# Fitting a nanobody to a clostridial HIT family protein

The starting design is a nanobody (VHH) modelled against a HIT family protein from Clostridia.

Starting design: QVQLQESGGGLVQPGGSLRLSCAASGSIGSIDIYGWYRQPPGKQREWVATISSSGRTYYADSVKGRFAISRDNAKNTVYLQMNDLKPEDTAVYYCNAVAGGRLSWGQGTQVTVSS

Target: MNCKYCQKRDYLLENEFAYAKFDTNPTTPGHMLIVPKRHVTDYNYLTEQEKEAMHQLVDMSKDALAGIYNPSDYNLSMNVCEANGQAEHLYFNLIPKYVEAENTNTEIA

The two are predicted to dock like this:
Amino acid sequence: MNCKYCQKRDYLLENEFAYAKFDTNPTTPGHMLIVPKRHVTDYNYLTEQEKEAMHQLVDMSKDALAGIYNPSDYNLSMNVCEANGQAEHLYFNLIPKYVEAENTNTEIA
Amino acid sequence: QVQLQESGGGLVQPGGSLRLSCAASGSIGSIDIYGWYRQPPGKQREWVATISSSGRTYYADSVKGRFAISRDNAKNTVYLQMNDLKPEDTAVYYCNAVAGGRLSWGQGTQVTVSS
Repeated sequence: MNCKYCQKRDYLLENEFAYAKFDTNPTTPGHMLIVPKRHVTDYNYLTEQEKEAMHQLVDMSKDALAGIYNPSDYNLSMNVCEANGQAEHLYFNLIPKYVEAENTNTEIA
Repeated sequence: QVQLQESGGGLVQPGGSLRLSCAASGSIGSIDIYGWYRQPPGKQREWVATISSSGRTYYADSVKGRFAISRDNAKNTVYLQMNDLKPEDTAVYYCNAVAGGRLSWGQGTQVTVSS
């Protein structure tokens, strides 16, 4: 199977069972994917060790992103099955949030 | 870009200790994350430990309680204190670093634990 997530290409961080990389189509600057090393298509198929490793990588990734981007918060979500019903390699989306720059312009339209 | 150089490897008896160092050079910017990895003979490289810029540490289960990762930001250096060494800890040890969103690797240092 030629799954692009089974190979650790262009990754930034890893631990025993997972790796993390930047998304090529980021929702916000620093959007990272947290990817189990084993090809797993459903959260319920992850071992407890794999779940722990993925959550540990979320923490490690937040530490790295704090130094690079200094976000105010994060959204964590999981990819869903394709609309055509085909399962794909599971990953978490770790999406930084940023405070909106306060616009001090108080003009009344 | 960051260049990394490991040192401190060598031959040690089981139960002994070694301290590895990895010095970063080239780029002046801050390093966000350092990691230590190892490649045992005939096996794939495996993660050992990570330390963040805030000083939070993370360890593989096989080394937890025996190894300690630390960093000296003024010297741009990461360390791995390895205690209670066992024959299965024999490997080439590599450091890596994340700076400016990019990952850089060192060239490795040999650690051999032999009775």

Numbering is sequential, not an antibody scheme. The binder's CDR1 and CDR2 lie against a helical stretch of the target, from Q56 to G67. Its framework residues Y37 and W47 meet the target's E14, and CDR3 reaches the target's Y11 and L12.

All structures and outcomes here come from computation, not from laboratory measurement. Each step mutates the working design, the best binder so far, and mutations are discarded unless said to be kept.

## Step 1

Q: In CDR3, V98 rests on target L12, and L103 on target Y11. Would V98→I/L103→F make the modelled complex more or less stable?

A: Far less stable. No reliable pose emerges. Two larger side chains may crowd this edge, but their effects cannot be separated here.

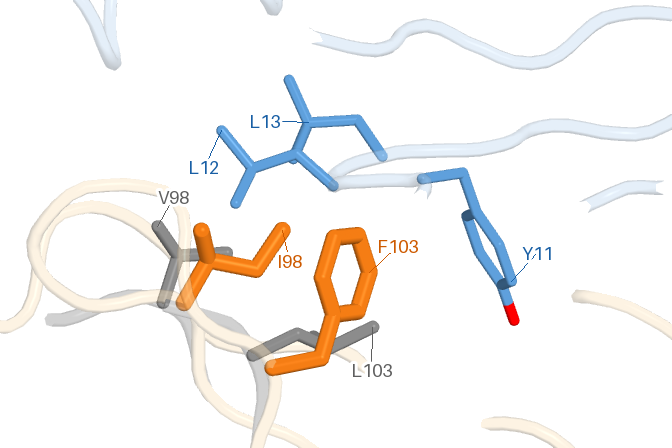
V98→I/L103→F overlaid on the earlier pose near target Y11, L12 and L13, with old side chains gray, new ones orange and target residues blue. Dashes in these pictures mark polar contacts in a single prediction; the text counts only contacts that most of the models share.

## Step 2

Q: CDR2's T50 sits against target M60, and V98 against target L12. Is T50→R/V98→A a predicted improvement?

A: No, a long step backward, with no dependable placement. Arginine puts charge beside a nonpolar side chain and alanine offers less surface; either could be responsible.

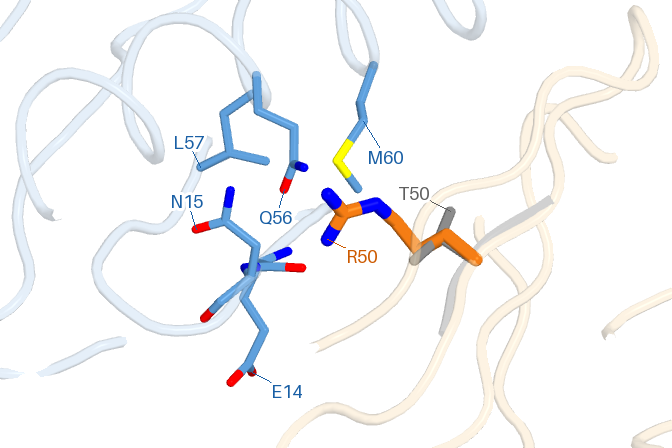
T50→R overlaid on the earlier pose near target E14, Q56 and M60.

## Step 3

Q: Take V98→I alone, at the contact with target L12. Does predicted binding drop?

A: Yes, it drops. I98 reaches target L12 and L13, and binder D61 gains a backbone hydrogen bond to target E16, but binder L103 leaves target Y11. The extra methyl group may nudge CDR3 aside.

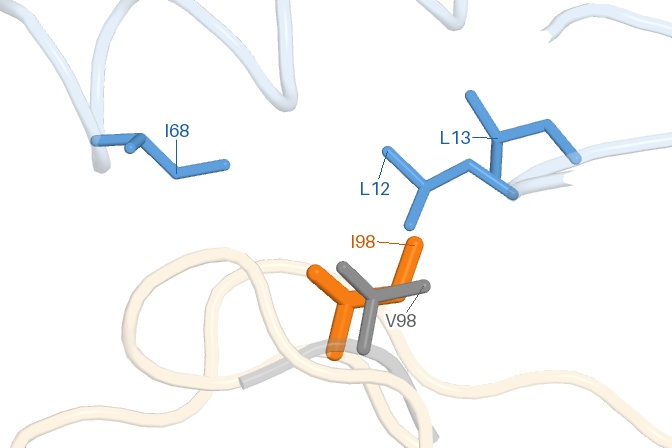
V98→I beside target L12, L13 and I68.

## Step 4

Q: CDR2's S52 touches and hydrogen-bonds to target D63. With S52→A, is the modelled complex more or less stable?

A: More stable, and A52 joins the working design. Alanine keeps the contact without the hydrogen bond. Perhaps that bond never repaid the cost of stripping water from the hydroxyl, especially as binder Y58 also bonds to D63.

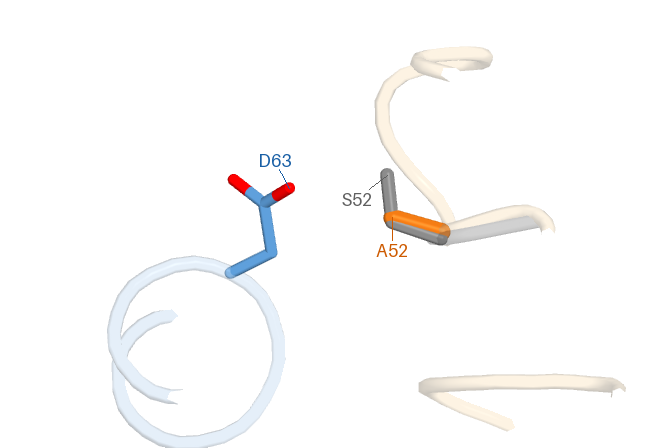
S52→A beside target D63.

## Step 5

Q: V98 touches target L12, while L103 now covers target Y11 and L12. Is V98→L/L103→F predicted to beat the working design?

A: No, it falls far behind and finds no convincing pose. F103 is shared with step 1, which makes the bulky ring a suspect, though it is never tested alone.

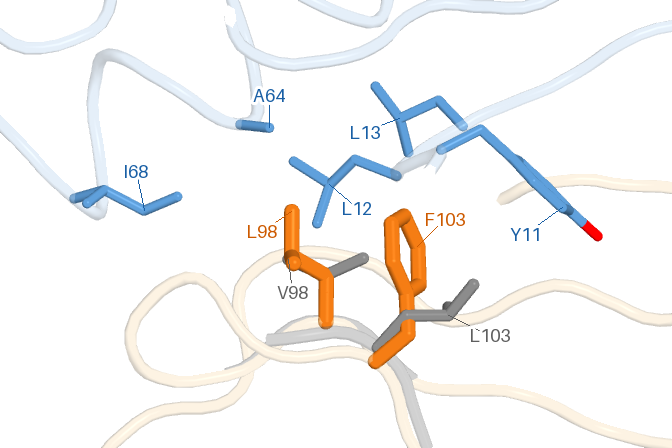
V98→L/L103→F overlaid on the earlier pose near target Y11, L12 and L13.

## Step 6

Q: CDR1's I33 nestles against target L13 and A64. Judge I33→A: does predicted binding fall?

A: Yes, it falls. The binder adopts a different pose, with A33 only grazing target I68. Isoleucine probably anchors CDR1 by filling the nonpolar space between strand and helix.

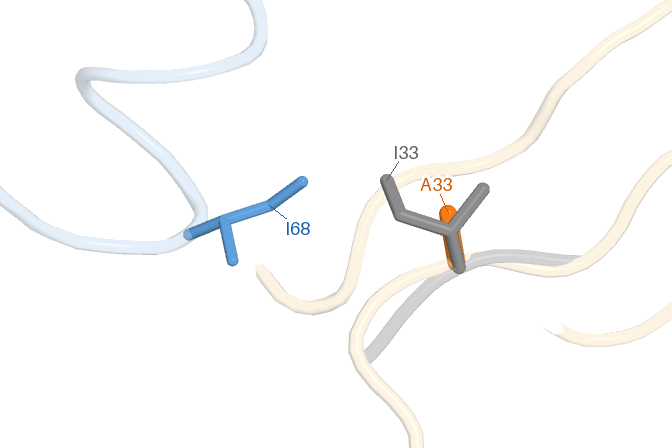
I33→A near target I68, with the old binder overlaid on the new pose.

## Step 7

Q: In CDR2, R56 brushes target D59 and D63; Y58 lies on target Q56 and M60 and hydrogen-bonds to D63. How would R56→K/Y58→N affect modelled stability?

A: It falls sharply, leaving the pose uncertain. Lysine preserves the charge, whereas asparagine gives up a broad ring, so Y58→N seems the likelier cause, though neither is isolated.

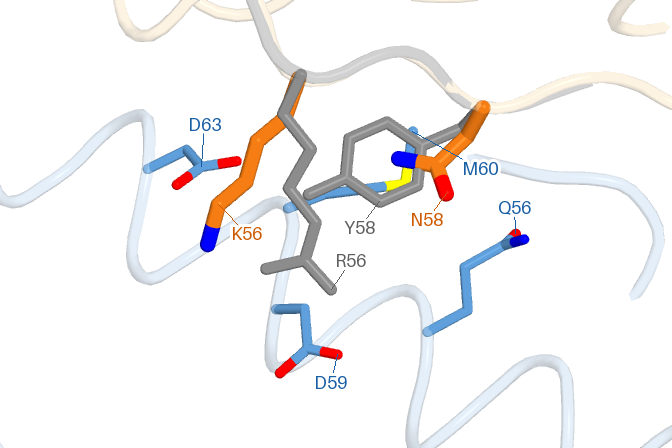
R56→K/Y58→N overlaid on the earlier pose near target Q56, D59, M60 and D63.

## Step 8

Q: CDR2's S54 just skims target D63, and Y58 engages target Q56, M60 and D63. Is S54→Y/Y58→W a predicted advance?

A: No, a major setback without a trustworthy pose. Tryptophan lacks the hydroxyl that can bond to D63, and either new ring might be too large.

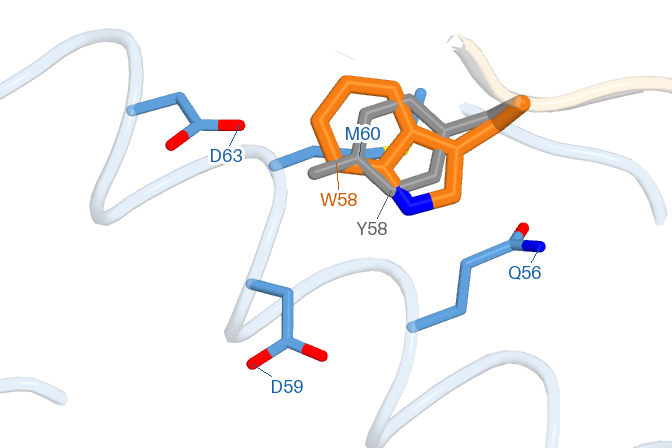
Y58→W overlaid on the earlier pose near target Q56, D59, M60 and D63.

## Step 9

Q: L103 leans on target Y11 and L12. Does L103→K lower predicted binding?

A: No, it holds about steady. K103 still contacts L12 and hydrogen-bonds to the backbone of Y11. Its long carbon stem plausibly stands in for leucine.

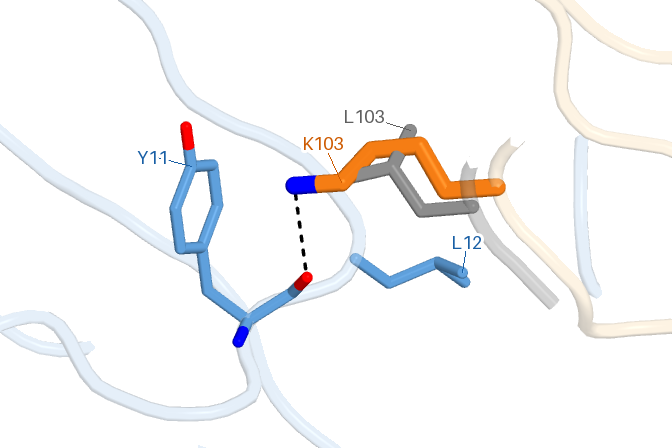
L103→K beside target Y11 and L12.

## Step 10

Q: T50 meets target M60, and L103 meets target Y11 and L12. Would T50→S/L103→Q strengthen or weaken the modelled complex?

A: Weaken it greatly, and the binder cannot be placed with confidence. Both mutations reduce nonpolar character, which may matter, but their shares are unknown.

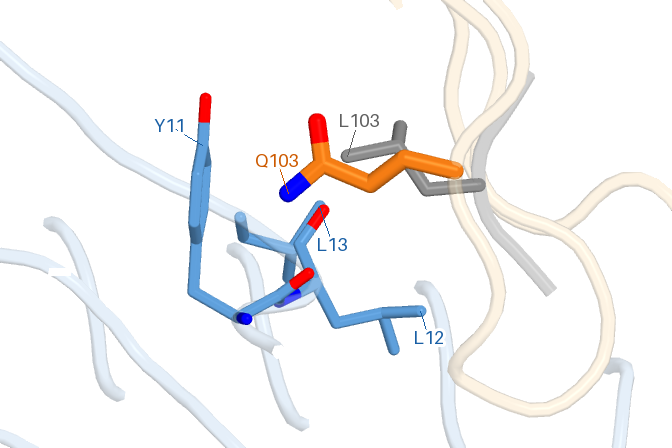
L103→Q overlaid on the earlier pose near target Y11, L12 and L13.

## Step 11

Q: T50's partner is target M60. Is T50→Y expected to improve on the working design?

A: No, it is far worse. Y50 touches target L13 and M60 and hydrogen-bonds to the backbone of target E14, yet binder L103 loses target L12. The ring may wedge the surfaces apart despite its added contacts.

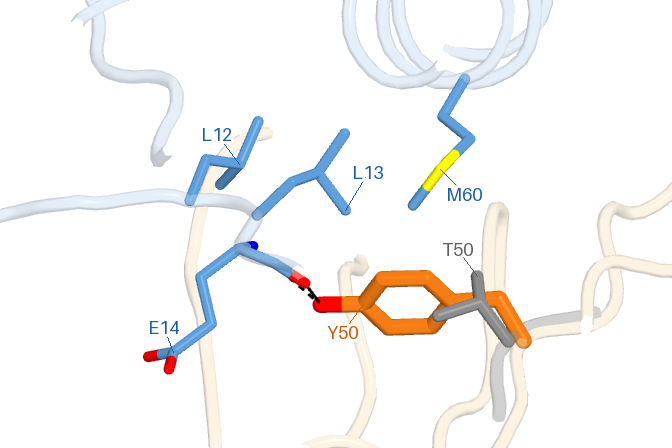
T50→Y among target L12, L13, E14 and M60.

## Step 12

Q: CDR3's R102 only grazes target L12. Does predicted binding drop with R102→M?

A: No, it stays roughly level. M102 makes the same faint contact, suggesting that the positive charge is dispensable.

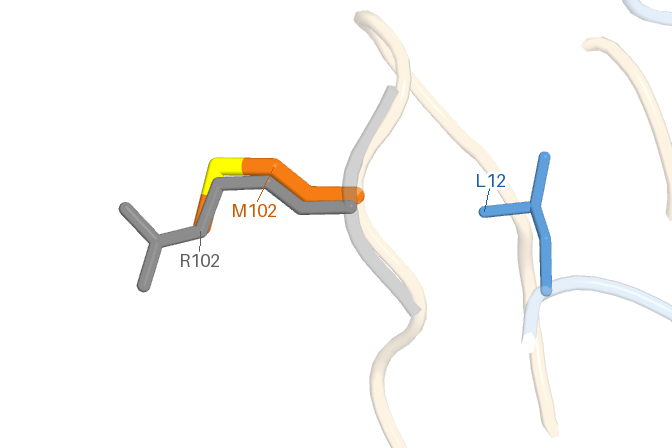
R102→M near target L12.

## Step 13

Q: At that same light contact with target L12, does R102→S leave the modelled complex more or less stable?

A: Less stable. S102 still skims L12, so contacts do not explain the loss. A long side chain, whether arginine or methionine, may help support the loop.

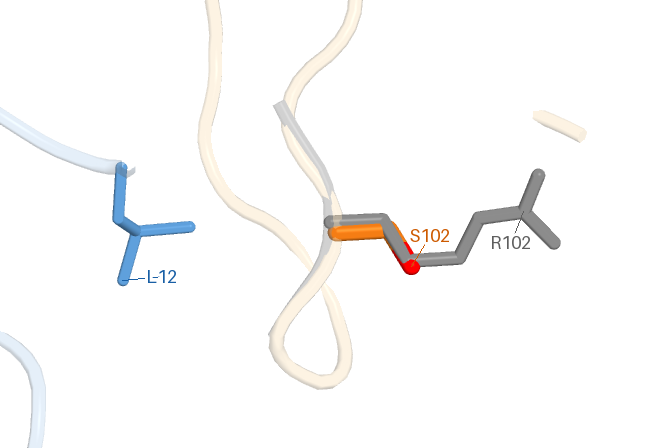
R102→S near target L12.

## Step 14

Q: L103 lies across target Y11 and L12. Is L103→S predicted to be an improvement?

A: No, a step backward. S103 loses Y11 and scarcely reaches L12, although binder D61 gains a backbone hydrogen bond to target E16. Unlike leucine or lysine, serine is probably too short to cover L12.

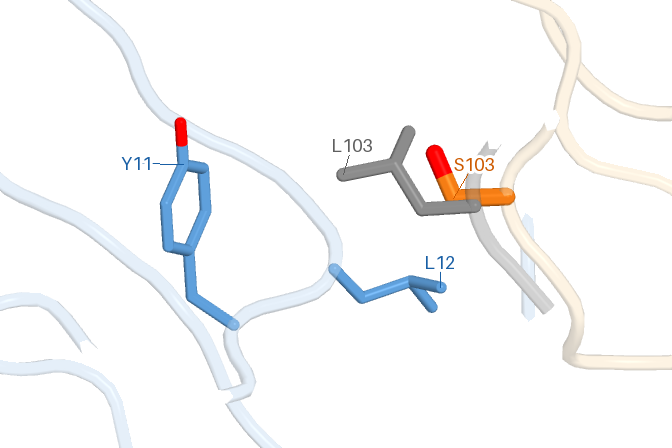
L103→S near target Y11 and L12.

## Step 15

Q: CDR2's S53 has no consistent target contact, and CDR3's G101 lightly touches target L12, F22 and I68. Does S53→R/G101→P reduce predicted binding?

A: No, it climbs, and both mutations are kept. P101 settles against F22, while R53 merely brushes target G67. Proline may stiffen the loop while offering nonpolar surface to the aromatic ring, but neither mutation can be credited alone.

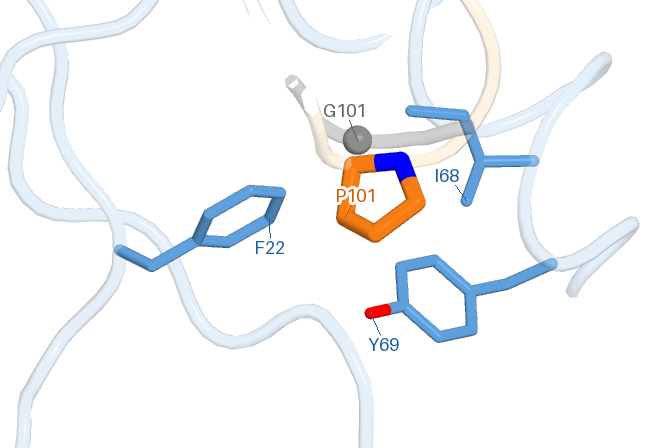
G101→P near target F22, I68 and Y69.

## Step 16

Q: CDR1's D32 rests on target G67; Y58 contacts target Q56, M60 and D63. Would D32→E/Y58→I raise or lower modelled stability?

A: Lower it sharply. The pose shifts: E32 touches and hydrogen-bonds to target N70, I58 moves to target F22, and binder W47 loses target M60. Losing tyrosine's hold on the helix could explain the slide, though E32 may contribute.

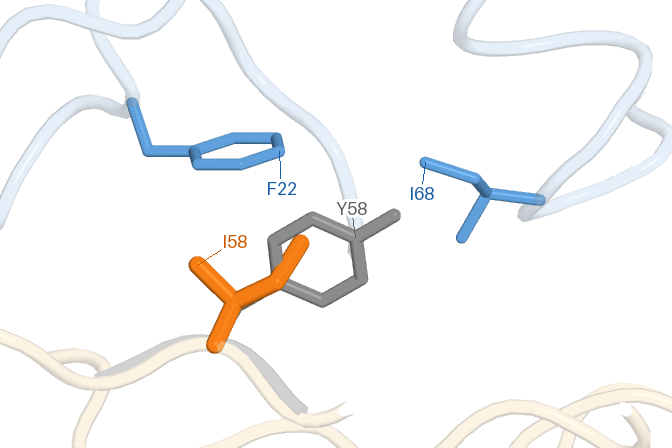
Y58→I near target F22 and I68, with the old binder overlaid on the new pose.

## Step 17

Q: V98 still sits on target L12, now in a binder carrying A52, R53 and P101. Is V98→I a predicted improvement here?

A: No, roughly equal. I98 touches target L12 and L13, while binder I33 loses L13, apparently trading one contact for another. The contrast with step 3 suggests that this mutation's cost depends on its surroundings.

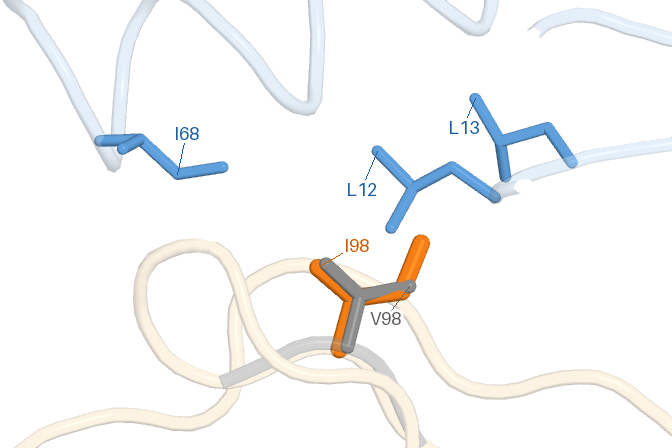
V98→I beside target L12, L13 and I68.

## Step 18

Q: CDR3's G100 makes glancing contact with target I68. Does predicted binding drop with G100→L?

A: Yes, steeply. L100 reaches target F22 and Y69, but binder D32 loses target G67. The loop may need glycine's small size or backbone freedom.

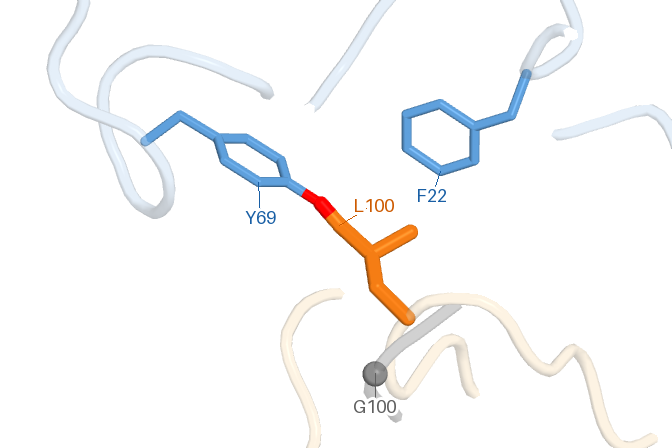
G100→L near target F22 and Y69, with the old binder overlaid on the new pose.

## What the target wants

The best design carries S52→A/S53→R/G101→P. It is predicted to bind far better than the start, with a confidently modelled interface.

Final design: QVQLQESGGGLVQPGGSLRLSCAASGSIGSIDIYGWYRQPPGKQREWVATIARSGRTYYADSVKGRFAISRDNAKNTVYLQMNDLKPEDTAVYYCNAVAGPRLSWGQGTQVTVSS

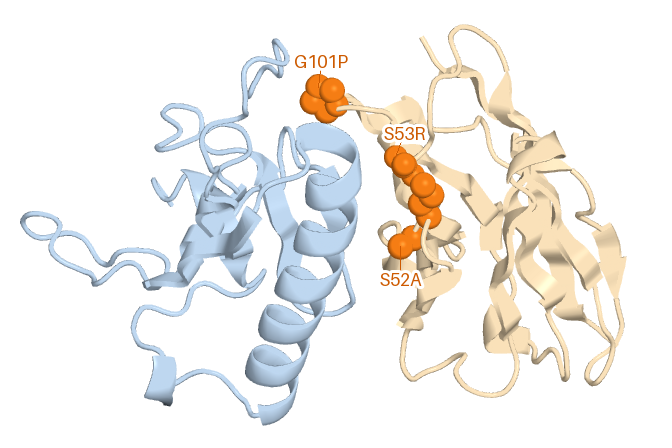
The whole final complex, with the target pale blue, the binder pale orange and side chains that differ from the start as orange spheres.

Along the target's helix, the predictions favor compact binder residues: threonine at 50 against M60, and alanine at 52 against D63. They also favor keeping binder Y58, which covers target Q56 and M60 and bonds to D63, although it is only ever replaced alongside another mutation. Binder R56 forms a salt bridge with target D59 in the final model.

At the target's nonpolar patch, they favor binder I33 against L13 and A64, valine at 98 (or isoleucine in the later design) against L12, and leucine or lysine at 103, also against L12. Binder P101, accompanied by R53, meets target F22, and position 102 does better with a long side chain. Framework Y37 and W47 stay on target E14, their importance untested.

The predictions argue against a large ring at binder position 50, leucine in place of G100, and short side chains at 33, 102 or 103. Added contacts do not appear to help when they displace existing ones.